The binder covers a patch on a bacterial radical SAM protein where a short helix runs into a loop, with strands lying alongside. The helix presents both basic and nonpolar side chains, and the strands and loop add hydrophobic surface on either side. The binder is an antibody Fv. All structures and binding effects described here are computed predictions, and none has been measured.

Target sequence: MSLTYYVSKIQQSTGEHEVHDETCSVLPRPENRIELGKFSGCWPAVSAARKIYLTADGCKICSAGCHTR

Starting design: VH: EVQLVQSGAEVKKPGSSVKVSCKASGGTSNGYIISWVRQAPGQGLEWMGAILPFIDLKNYAQKFQGRVTITADESTSTAYMELSSLRSEDTAVYYCARDKDDTDNLYYWGQGTLVTVSS VL: NFMLTQPHSVSESPGKTVTISCTRSSGSISKSYVQWYQQRPGSAPTTVIYEDNKRPSGVPDRFSGSIDSSSNSASLTISGLKTEDEADYYCQSRELTEIRMVFGGGTKLTVL

Folding the sequences together gives this model.
């Protein structure tokens, strides 16, 4: 089962840019996110996001398995 | 092993445009950053900009903003760099470069394309 | 944005060891990987070090890379110098929060 993933353009106070799937209850507004595409899990999505933001990390809510902070 | 093969040398007049191609062989480049770097005679390496093709995300060095356009064709594994409003100081060797599967760097380099701007 | 500063030139005798420095002007050098490229006259750059201290296949183990967080610098060390090592060397790193690559100014290595 693949979902569309996004990375937030908004940097967290600790320096991260969070990665969310399309079902996330805290998904940023469209203008504040970059669509990464469809992935079968959060790790390939975080890997893609890290091409853009080296500090990209999984959202604590929708991508908890990929949240490292 | 990935090879990056660039289009041939070009001679251009001031005020014109040049478009250089960079074809990847031996693997896909869609998930990787492709950068363009130039080197004027006797000078160092100068990053011009890059594209992340799978989401069509581009970023350009401020010096080239408004004159450079970087694109990619995923079906042919080819990236392009177009530089407009050419001047004599744009005479340089233009390189494409791509990161490695497990790294965020300019690991693979094309052979370079000499662009000469003269009247 | 940041700059990477290298010495303009270094020289050393065959068989000896040389170290080329690369100092980052702002932000921590340890937060982004550093690469090193060798460029011989008339040729494209080739990667000799990636991810701070890793060597591509085919690069001799006499090439090594290191990071010194206290001086905010990276170093390329070439031991057992050979005349074929005479080339220009560039360090490179990137920004944390955007796709933007930065090169050092380059160092001409002369093997006397």
């Amino acid at each position: 089962m693949s979902l569309t993933y996004y990375v937030s353009k908004i940097q967290q106070s600790t320096g991260e840019h969070e990665v969310h799937d399309e079902t996330c209850s805290v998904l940023p507004r469209p203008e504040n996110r970059i669509e990464l595409g469809k992935f079968s899990g959060c790790w390939p999505a975080v890997s893609a996001a890290r091409k853009i933001y080296l500090t990209a990390d999984g959202c604590k809510i929708c991508s908890a398995g990929c949240h490292t902070r | 092993e990935v090879q990056l093969v660039q289009s041939g040398a070009e001679v251009k007049k001031p005020g014109s445009s040049v478009k250089v191609s960079c074809k990847a062989s031996g693997g896909t480049s869609n998930g990787y950053i492709i950068s363009w770097v130039r080197q004027a005679p006797g000078q160092g390496l100068e990053w011009m900009g890059a594209i992340l093709p799978f989401i069509d995300l581009k970023n350009y060095a401020q010096k080239f903003q408004g004159r450079v356009t970087i694109t990619a064709d995923e079906s042919t594994s080819t990236a392009y760099m177009e530089l407009s409003s050419l001047r004599s100081e744009d005479t340089a060797v233009y390189y494409c470069a791509r990161d490695k599967d497990d790294t965020d760097n300019l690991y693979y380099w094309g052979q370079g394309t000499l662009v000469t701007v003269s009247s | 944005n940041f700059m990477l500063t290298q010495p303009h030139s270094v020289s050393e005798s065959p068989g000896k060891t040389v170290t080329i420095s690369c100092t980052r002007s702002s932000g921590s050098i340890s937060k982004s990987y550093v690469q090193w490229y060798q460029q011989r006259p008339g040729s494209a750059p080739t990667t000799v070090i990636y991810e701070d201290n890793k060597r591509p296949s085919g690069v001799p183990d006499r090439f090594s890379g290191s990071i010194d967080s206290s001086s905010n610098s990276a170093s390329l060390t070439i031991s057992g110098l050979k005349t074929e090592d005479e080339a220009d060397y560039y360090c490179q790193s990137r920004e944390l929060t955007e796709i933007r690559m930065v090169f050092g100014g380059g160092t001409k290595l002369t093997v006397l």

Binder residues carry the prefix H: or L: for the heavy or light chain, and target residues carry none. Numbering is sequential along each chain and follows no antibody scheme.

In the starting design, Lys51 on the target helix forms a salt bridge with H:Asp99 and a hydrogen bond with the backbone of H:Thr103, while H:Ile33 and H:Leu52 lie against it. Its neighbor Ile52 meets H:Leu52, H:Leu57 and L:Ile99. To one side, H:Phe54 rests on Ala48 and H:Ile55 on the strand residue Leu36. To the other, H:Asp104, L:Arg94 and L:Leu96 gather around Leu54 in the target loop. Each variant is made from the working design, the best so far, and compared with it.

H:Phe54Tyr leaves the modelled interaction about as strong as before. The phenylalanine, in CDR-H2, rests on Ala48, whereas the tyrosine hydrogen-bonds to the backbone of Leu36. Trading a nonpolar contact for a polar one appears to be an even exchange, and the working design keeps phenylalanine.

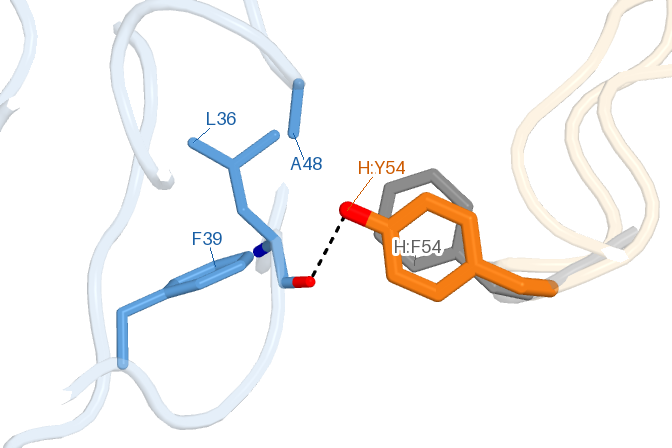
H:Phe54Tyr beside Leu36, Phe39 and Ala48, with the old side chain gray, the new one orange and the target's residues blue. Dashes in these pictures mark polar contacts in a single prediction; only those that persist from model to model count as bonds in the text.

H:Asp104Ser + L:Leu96Val ranks higher and becomes the working design. In CDR-H3, the aspartate lies against Leu54, while the serine only grazes Arg50, Lys51 and Leu54. In CDR-L3, valine preserves both the packing and the backbone-to-backbone hydrogen bond that leucine makes with Leu54. Removing a charge from beside a hydrophobic side chain may help, as may valine's preference for an extended backbone, but the two contributions cannot be separated.

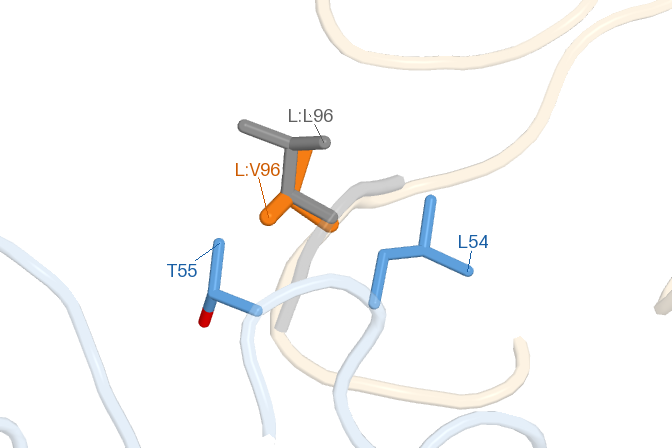
L:Leu96Val with the target's Leu54 and Thr55.

H:Gly31Glu + H:Asp99Gln underperforms badly in silico. Before the edits, the glycine lightly touches Lys51 and the aspartate pairs with its charge; afterward, the complex cannot be modelled with confidence. Neutral glutamine cannot form that salt bridge, which is a plausible cause, although the new glutamate in CDR-H1 may also contribute.

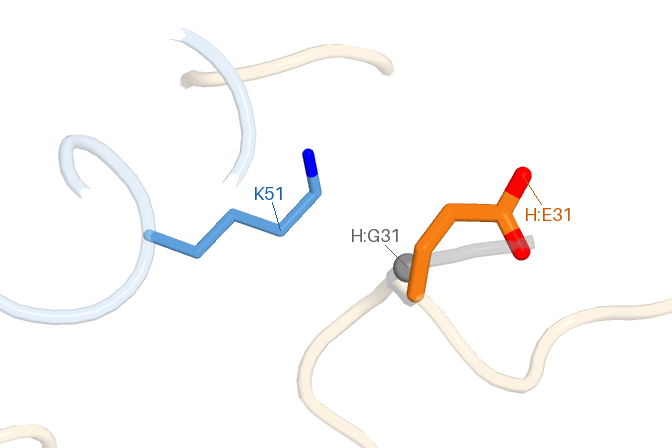
H:Gly31Glu with the target's Lys51.

With H:Leu57Lys + L:Val96Asp, the modelled interaction gets much weaker. The leucine covers Ile52 and the valine covers Leu54, and no reliable arrangement emerges for their replacements. Both edits put a charge where a hydrocarbon side chain meets the target, so either could incur the cost of shedding water without finding a polar partner.

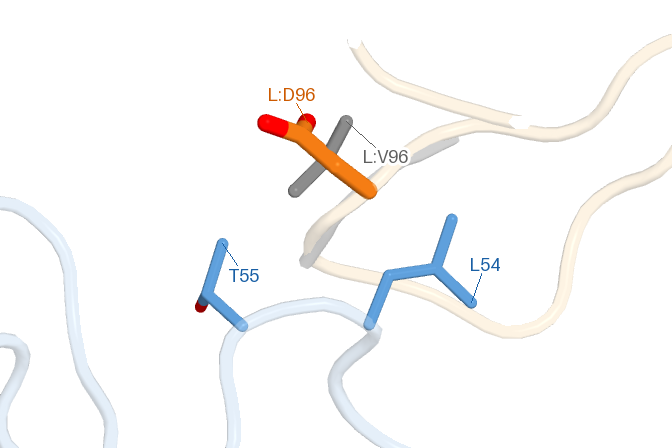
L:Val96Asp with the target's Leu54 and Thr55.

L:Ile99Ser ranks far lower. In the working design, this CDR-L3 isoleucine lies across Lys51 and Ile52, and with serine the binder has no dependable placement. Because the edit stands alone, it suggests that the helix needs nonpolar bulk here, which a small hydroxyl side chain cannot supply.

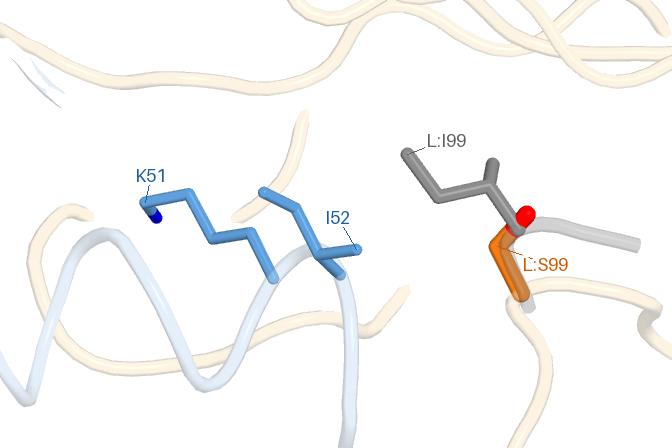
L:Ile99Ser with the target's Lys51 and Ile52.

L:Tyr33Pro outperforms the working design by a wide margin in silico and is carried forward. The tyrosine, in CDR-L1, has no persistent contact with the target, and the proline merely brushes Leu54. The new bonds appear on the other chain, where H:Asp102 gains a hydrogen bond to Ser47 and a salt bridge to Lys51. The benefit is therefore probably indirect: replacing a large ring with a compact, rigid residue may let CDR-H3 settle differently against the helix.

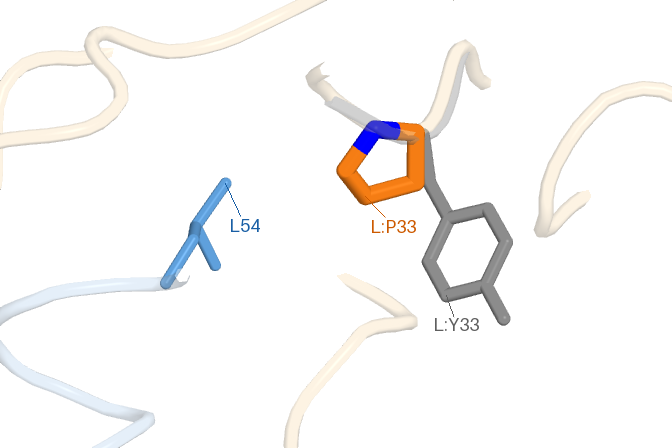
L:Tyr33Pro with the target's Leu54.

H:Phe54Val makes the modelled interaction much weaker. The ring's contact with Ala48 gives way to a glancing touch on Leu36, and new packing between L:Thr97 and Tyr53 does not make up the difference. Valine seems too short to fill the space that phenylalanine or tyrosine occupies between helix and strand.

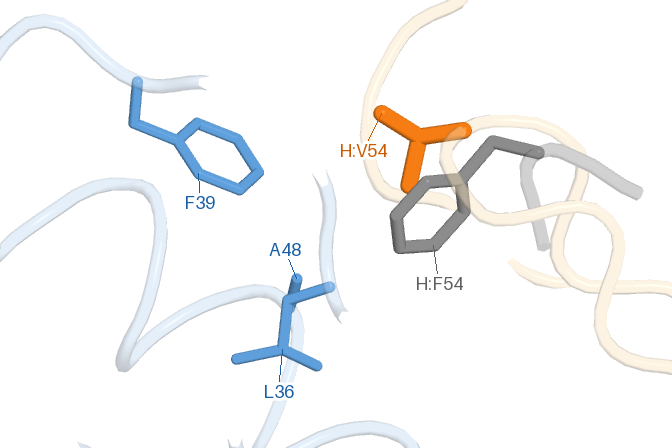
H:Phe54Val with the target's Leu36, Phe39 and Ala48.

H:Ile33Glu ranks far below the working design. The isoleucine, in CDR-H1, lies against Lys51, and the glutamate variant yields no trustworthy model of the complex. An acid near a lysine may look attractive, but lysine carries its charge at the tip of a long hydrocarbon stem. This position probably serves the stem, while H:Asp99 and H:Asp102 already pair with the tip.

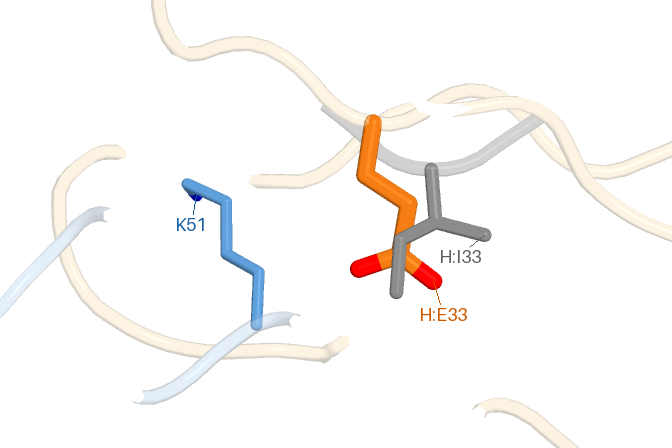
H:Ile33Glu with the target's Lys51.

H:Leu52Ser also underperforms heavily in silico. Leucine reaches from CDR-H2 to both Lys51 and Ile52, whereas serine makes no lasting contact. H:Ile55 picks up a contact with Ile52, but L:Ile99 loses its own. The small polar residue apparently leaves a gap in the hydrophobic cover of the helix that its neighbors cannot close.

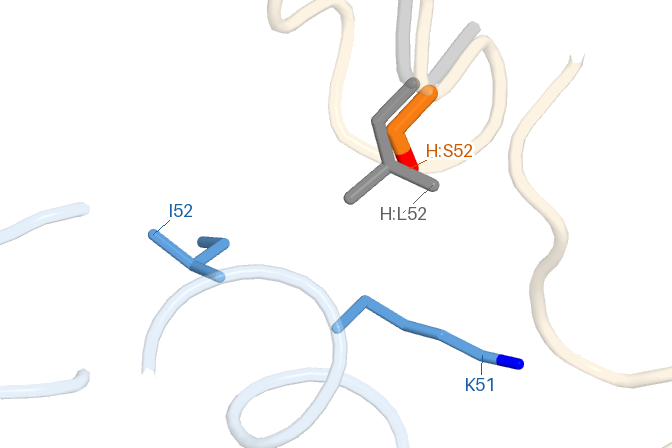
H:Leu52Ser with the target's Lys51 and Ile52.

For H:Phe54Ile + L:Glu95Val, the modelled interaction is much weaker. The isoleucine only skims Phe39 in place of the ring's packing on Ala48, and the valine loses the glutamate's faint contact with Leu54. Elsewhere, L:Thr97 settles against Tyr53 and L:Glu98 forms a backbone-to-backbone hydrogen bond with Ile52, without rescuing the variant. The result resembles that of H:Phe54Val and fits a preference for an aromatic ring, though the light-chain edit may share the blame.

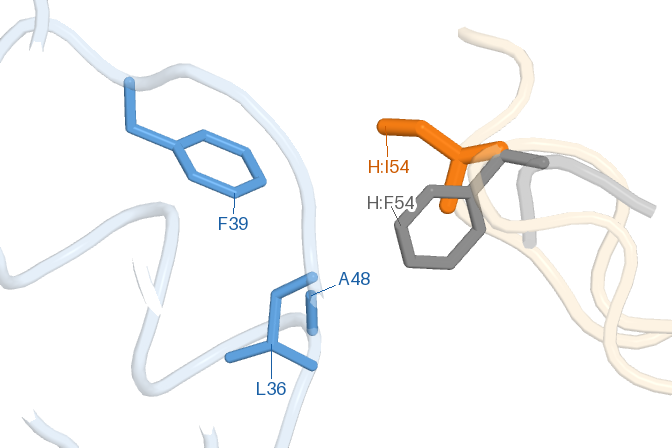
H:Phe54Ile with the target's Leu36, Phe39 and Ala48.

L:Arg94Asn + L:Thr97Arg ranks much lower. L:Arg94 normally lies against Leu54 and hydrogen-bonds to the backbone of Lys51 and Ile52, while L:Thr97 sits loosely near Gln11, His17, Ile52 and Tyr53. The variant's own contacts are too uncertain to describe. Carbonyl oxygens at the end of a helix suit a long, positively charged donor, and asparagine has neither that reach nor that charge. A bulky arginine at L:97 could also crowd the target.

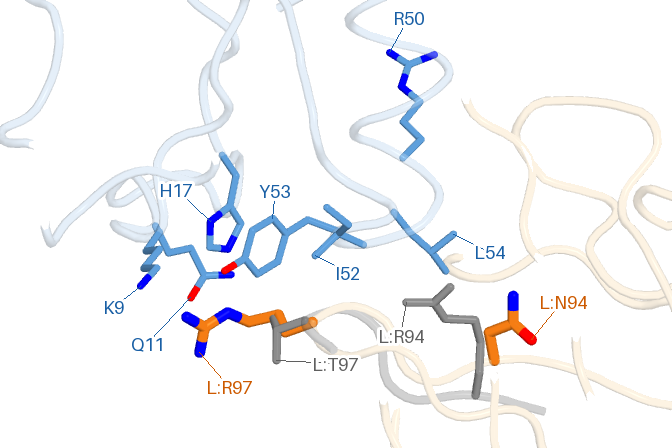
L:Arg94Asn + L:Thr97Arg with target residues including Gln11, His17, Ile52, Tyr53 and Leu54.

H:Ile33Trp + L:Arg94Glu falls far short of the working design in silico. The original residues supply packing on Lys51 and hydrogen bonds to the end of the helix, and without them no convincing binding geometry is found. Tryptophan may be too large for the space beside Lys51, and glutamate cannot donate hydrogen bonds to backbone carbonyls. Either edit could account for the loss.

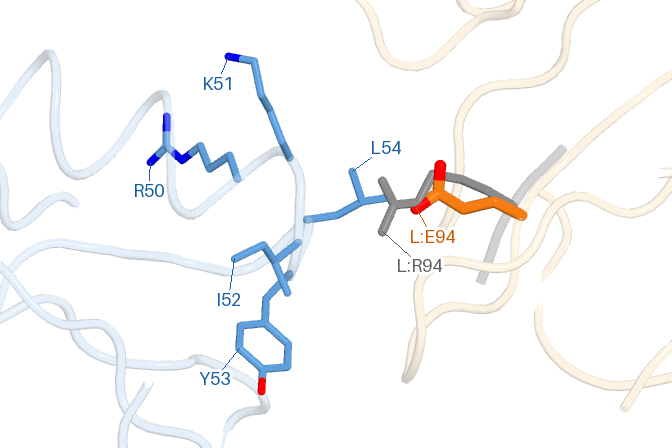
L:Arg94Glu, with the variant laid onto the earlier design's pose, beside the target's Arg50, Lys51, Ile52, Tyr53 and Leu54.

With H:Gly31Ile, the modelled interaction gets much stronger, and the edit joins the working design. Where glycine scarcely reaches Lys51, isoleucine packs against Phe39, Ala48 and Lys51, apparently filling a vacant nonpolar space between strand and helix. The surroundings adjust: the backbones of H:Asp101 and H:Thr103 gain hydrogen bonds to Lys51, the latter restoring a contact seen at the start. H:Phe54 leaves Ala48 and H:Asp102 gives up its salt bridge, losses that the gains seem to outweigh.

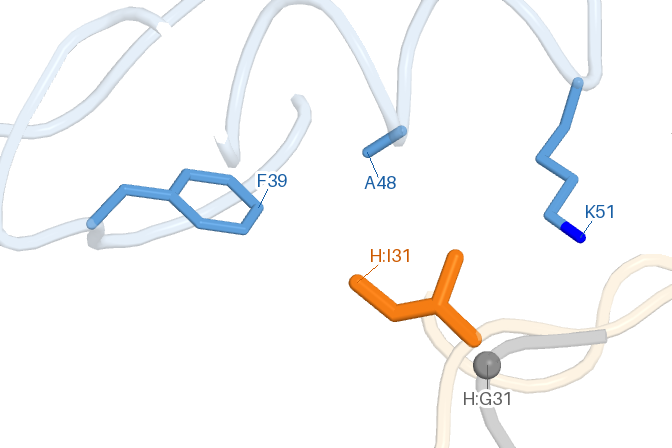
H:Gly31Ile with the target's Phe39, Ala48 and Lys51.

H:Ile55Asn + H:Asp99Glu ranks far lower. Asparagine exchanges the packing on Leu36 for a hydrogen bond to the backbone of Glu35. Glutamate keeps the salt bridge to Lys51, yet that lysine loses its contacts with H:Thr103 and L:Ile99. The longer acid may displace the lysine, or the loss of nonpolar cover on Leu36 may dominate; the pair does not distinguish these explanations.

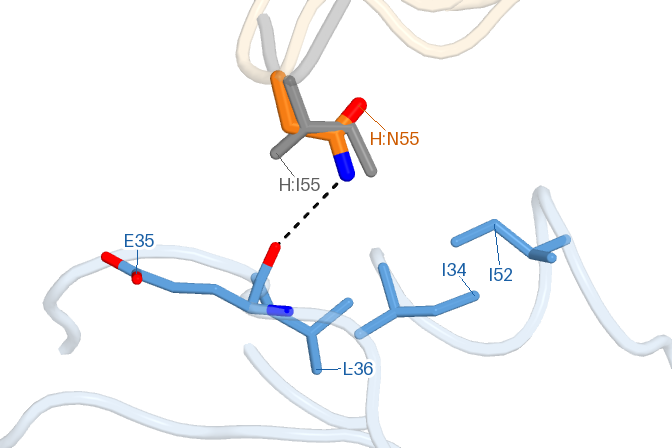
H:Ile55Asn with the target's Ile34, Glu35, Leu36 and Ile52.

H:Phe54Pro + L:Arg94Lys underperforms sharply in silico. The phenylalanine now rests on Leu36, and proline keeps no regular contact in its place. L:Lys94 still lies against Leu54 and bonds to the backbone of Ile52, but it misses that of Lys51, which also loses its packing with H:Leu52 and L:Ile99. A single amino group may be unable to span what arginine's broad guanidinium does, although removing the ring could be costly enough alone.

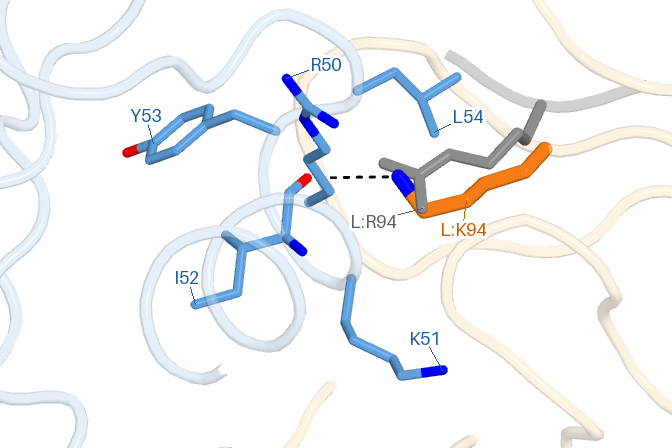
L:Arg94Lys with the target's Arg50, Lys51, Ile52, Tyr53 and Leu54.

L:Ile99Tyr greatly weakens the modelled interaction. Despite its size, tyrosine makes only marginal contact with Lys51 and Ile52, where isoleucine fits closely, and H:Leu52 loses its hold on both. New contacts of H:Phe54 with Ala48, H:Ile55 with Ile52 and H:Ser104 with Lys51 do not compensate. Taken with the serine variant, this suggests that the position needs a medium-sized aliphatic shape.

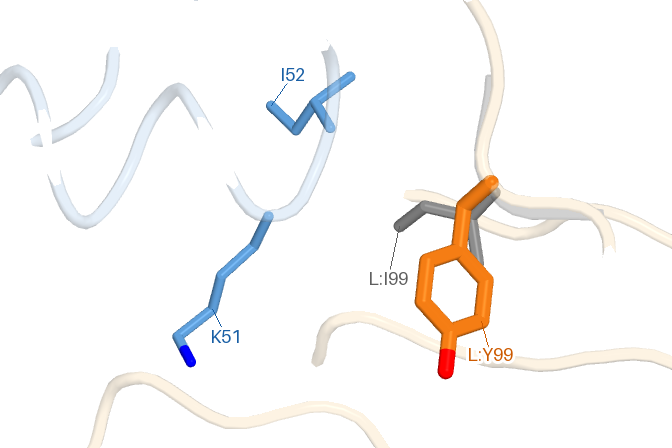
L:Ile99Tyr with the target's Lys51 and Ile52.

H:Thr103Asp ranks about level with the working design and is not adopted. Both residues hydrogen-bond to Lys51 through the binder's backbone, which probably explains why the side chain can change with little effect. The added negative charge brings no evident advantage.

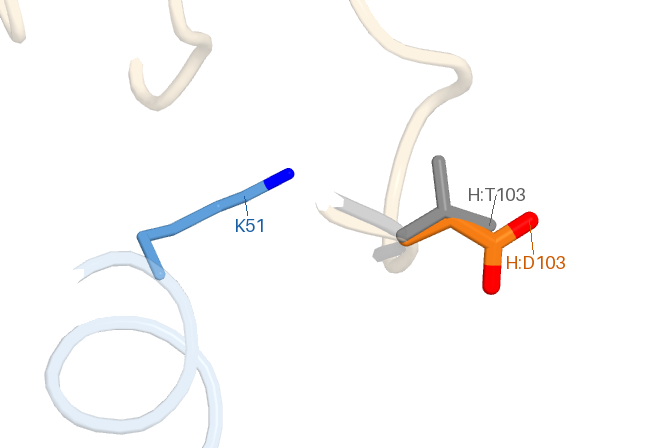
H:Thr103Asp with the target's Lys51.

The best design of the series carries H:Gly31Ile + H:Asp104Ser + L:Tyr33Pro + L:Leu96Val. It ranks far higher than the starting design, and its interface is predicted with confidence.

Final design: VH: EVQLVQSGAEVKKPGSSVKVSCKASGGTSNIYIISWVRQAPGQGLEWMGAILPFIDLKNYAQKFQGRVTITADESTSTAYMELSSLRSEDTAVYYCARDKDDTSNLYYWGQGTLVTVSS VL: NFMLTQPHSVSESPGKTVTISCTRSSGSISKSPVQWYQQRPGSAPTTVIYEDNKRPSGVPDRFSGSIDSSSNSASLTISGLKTEDEADYYCQSREVTEIRMVFGGGTKLTVL

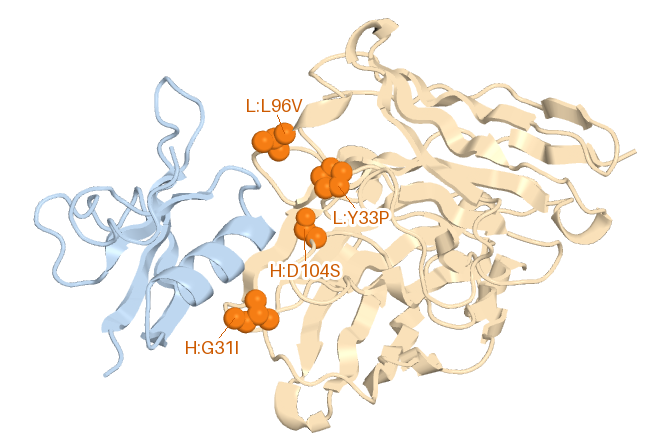
The whole final complex, with the target pale blue, the binder pale orange and the side chains that differ from the start as orange spheres.

Against this target, the predictions favor a binder that surrounds Lys51 and Ile52 with medium-sized aliphatic side chains: H:Ile31, H:Ile33, H:Leu52, H:Leu57 and L:Ile99, with H:Ile31 also reaching Phe39 and Ala48. The polar partners of Lys51 are the carboxylate of H:Asp99 and the backbone of CDR-H3, a loop that proline at L:33 may help indirectly. On the strand side, the favored arrangement has an aromatic ring at H:54 and isoleucine at H:55 next to Leu36. On the loop side, it has L:Arg94 bonding to the backbone at the end of the helix, L:Val96 pairing with Leu54, and a small neutral residue at H:104.

The predictions disfavor charged or small polar residues in the hydrophobic cover, tyrosine at L:99 and loss of the ring at H:54. Every variant that replaces H:Asp99 or L:Arg94 also ranks far lower, even when the charge is kept, though each carries a second edit. Extra polar groups offer no predicted gain at H:54 or H:103, and the computed interface fares best when close nonpolar packing around the helix is preserved and extended.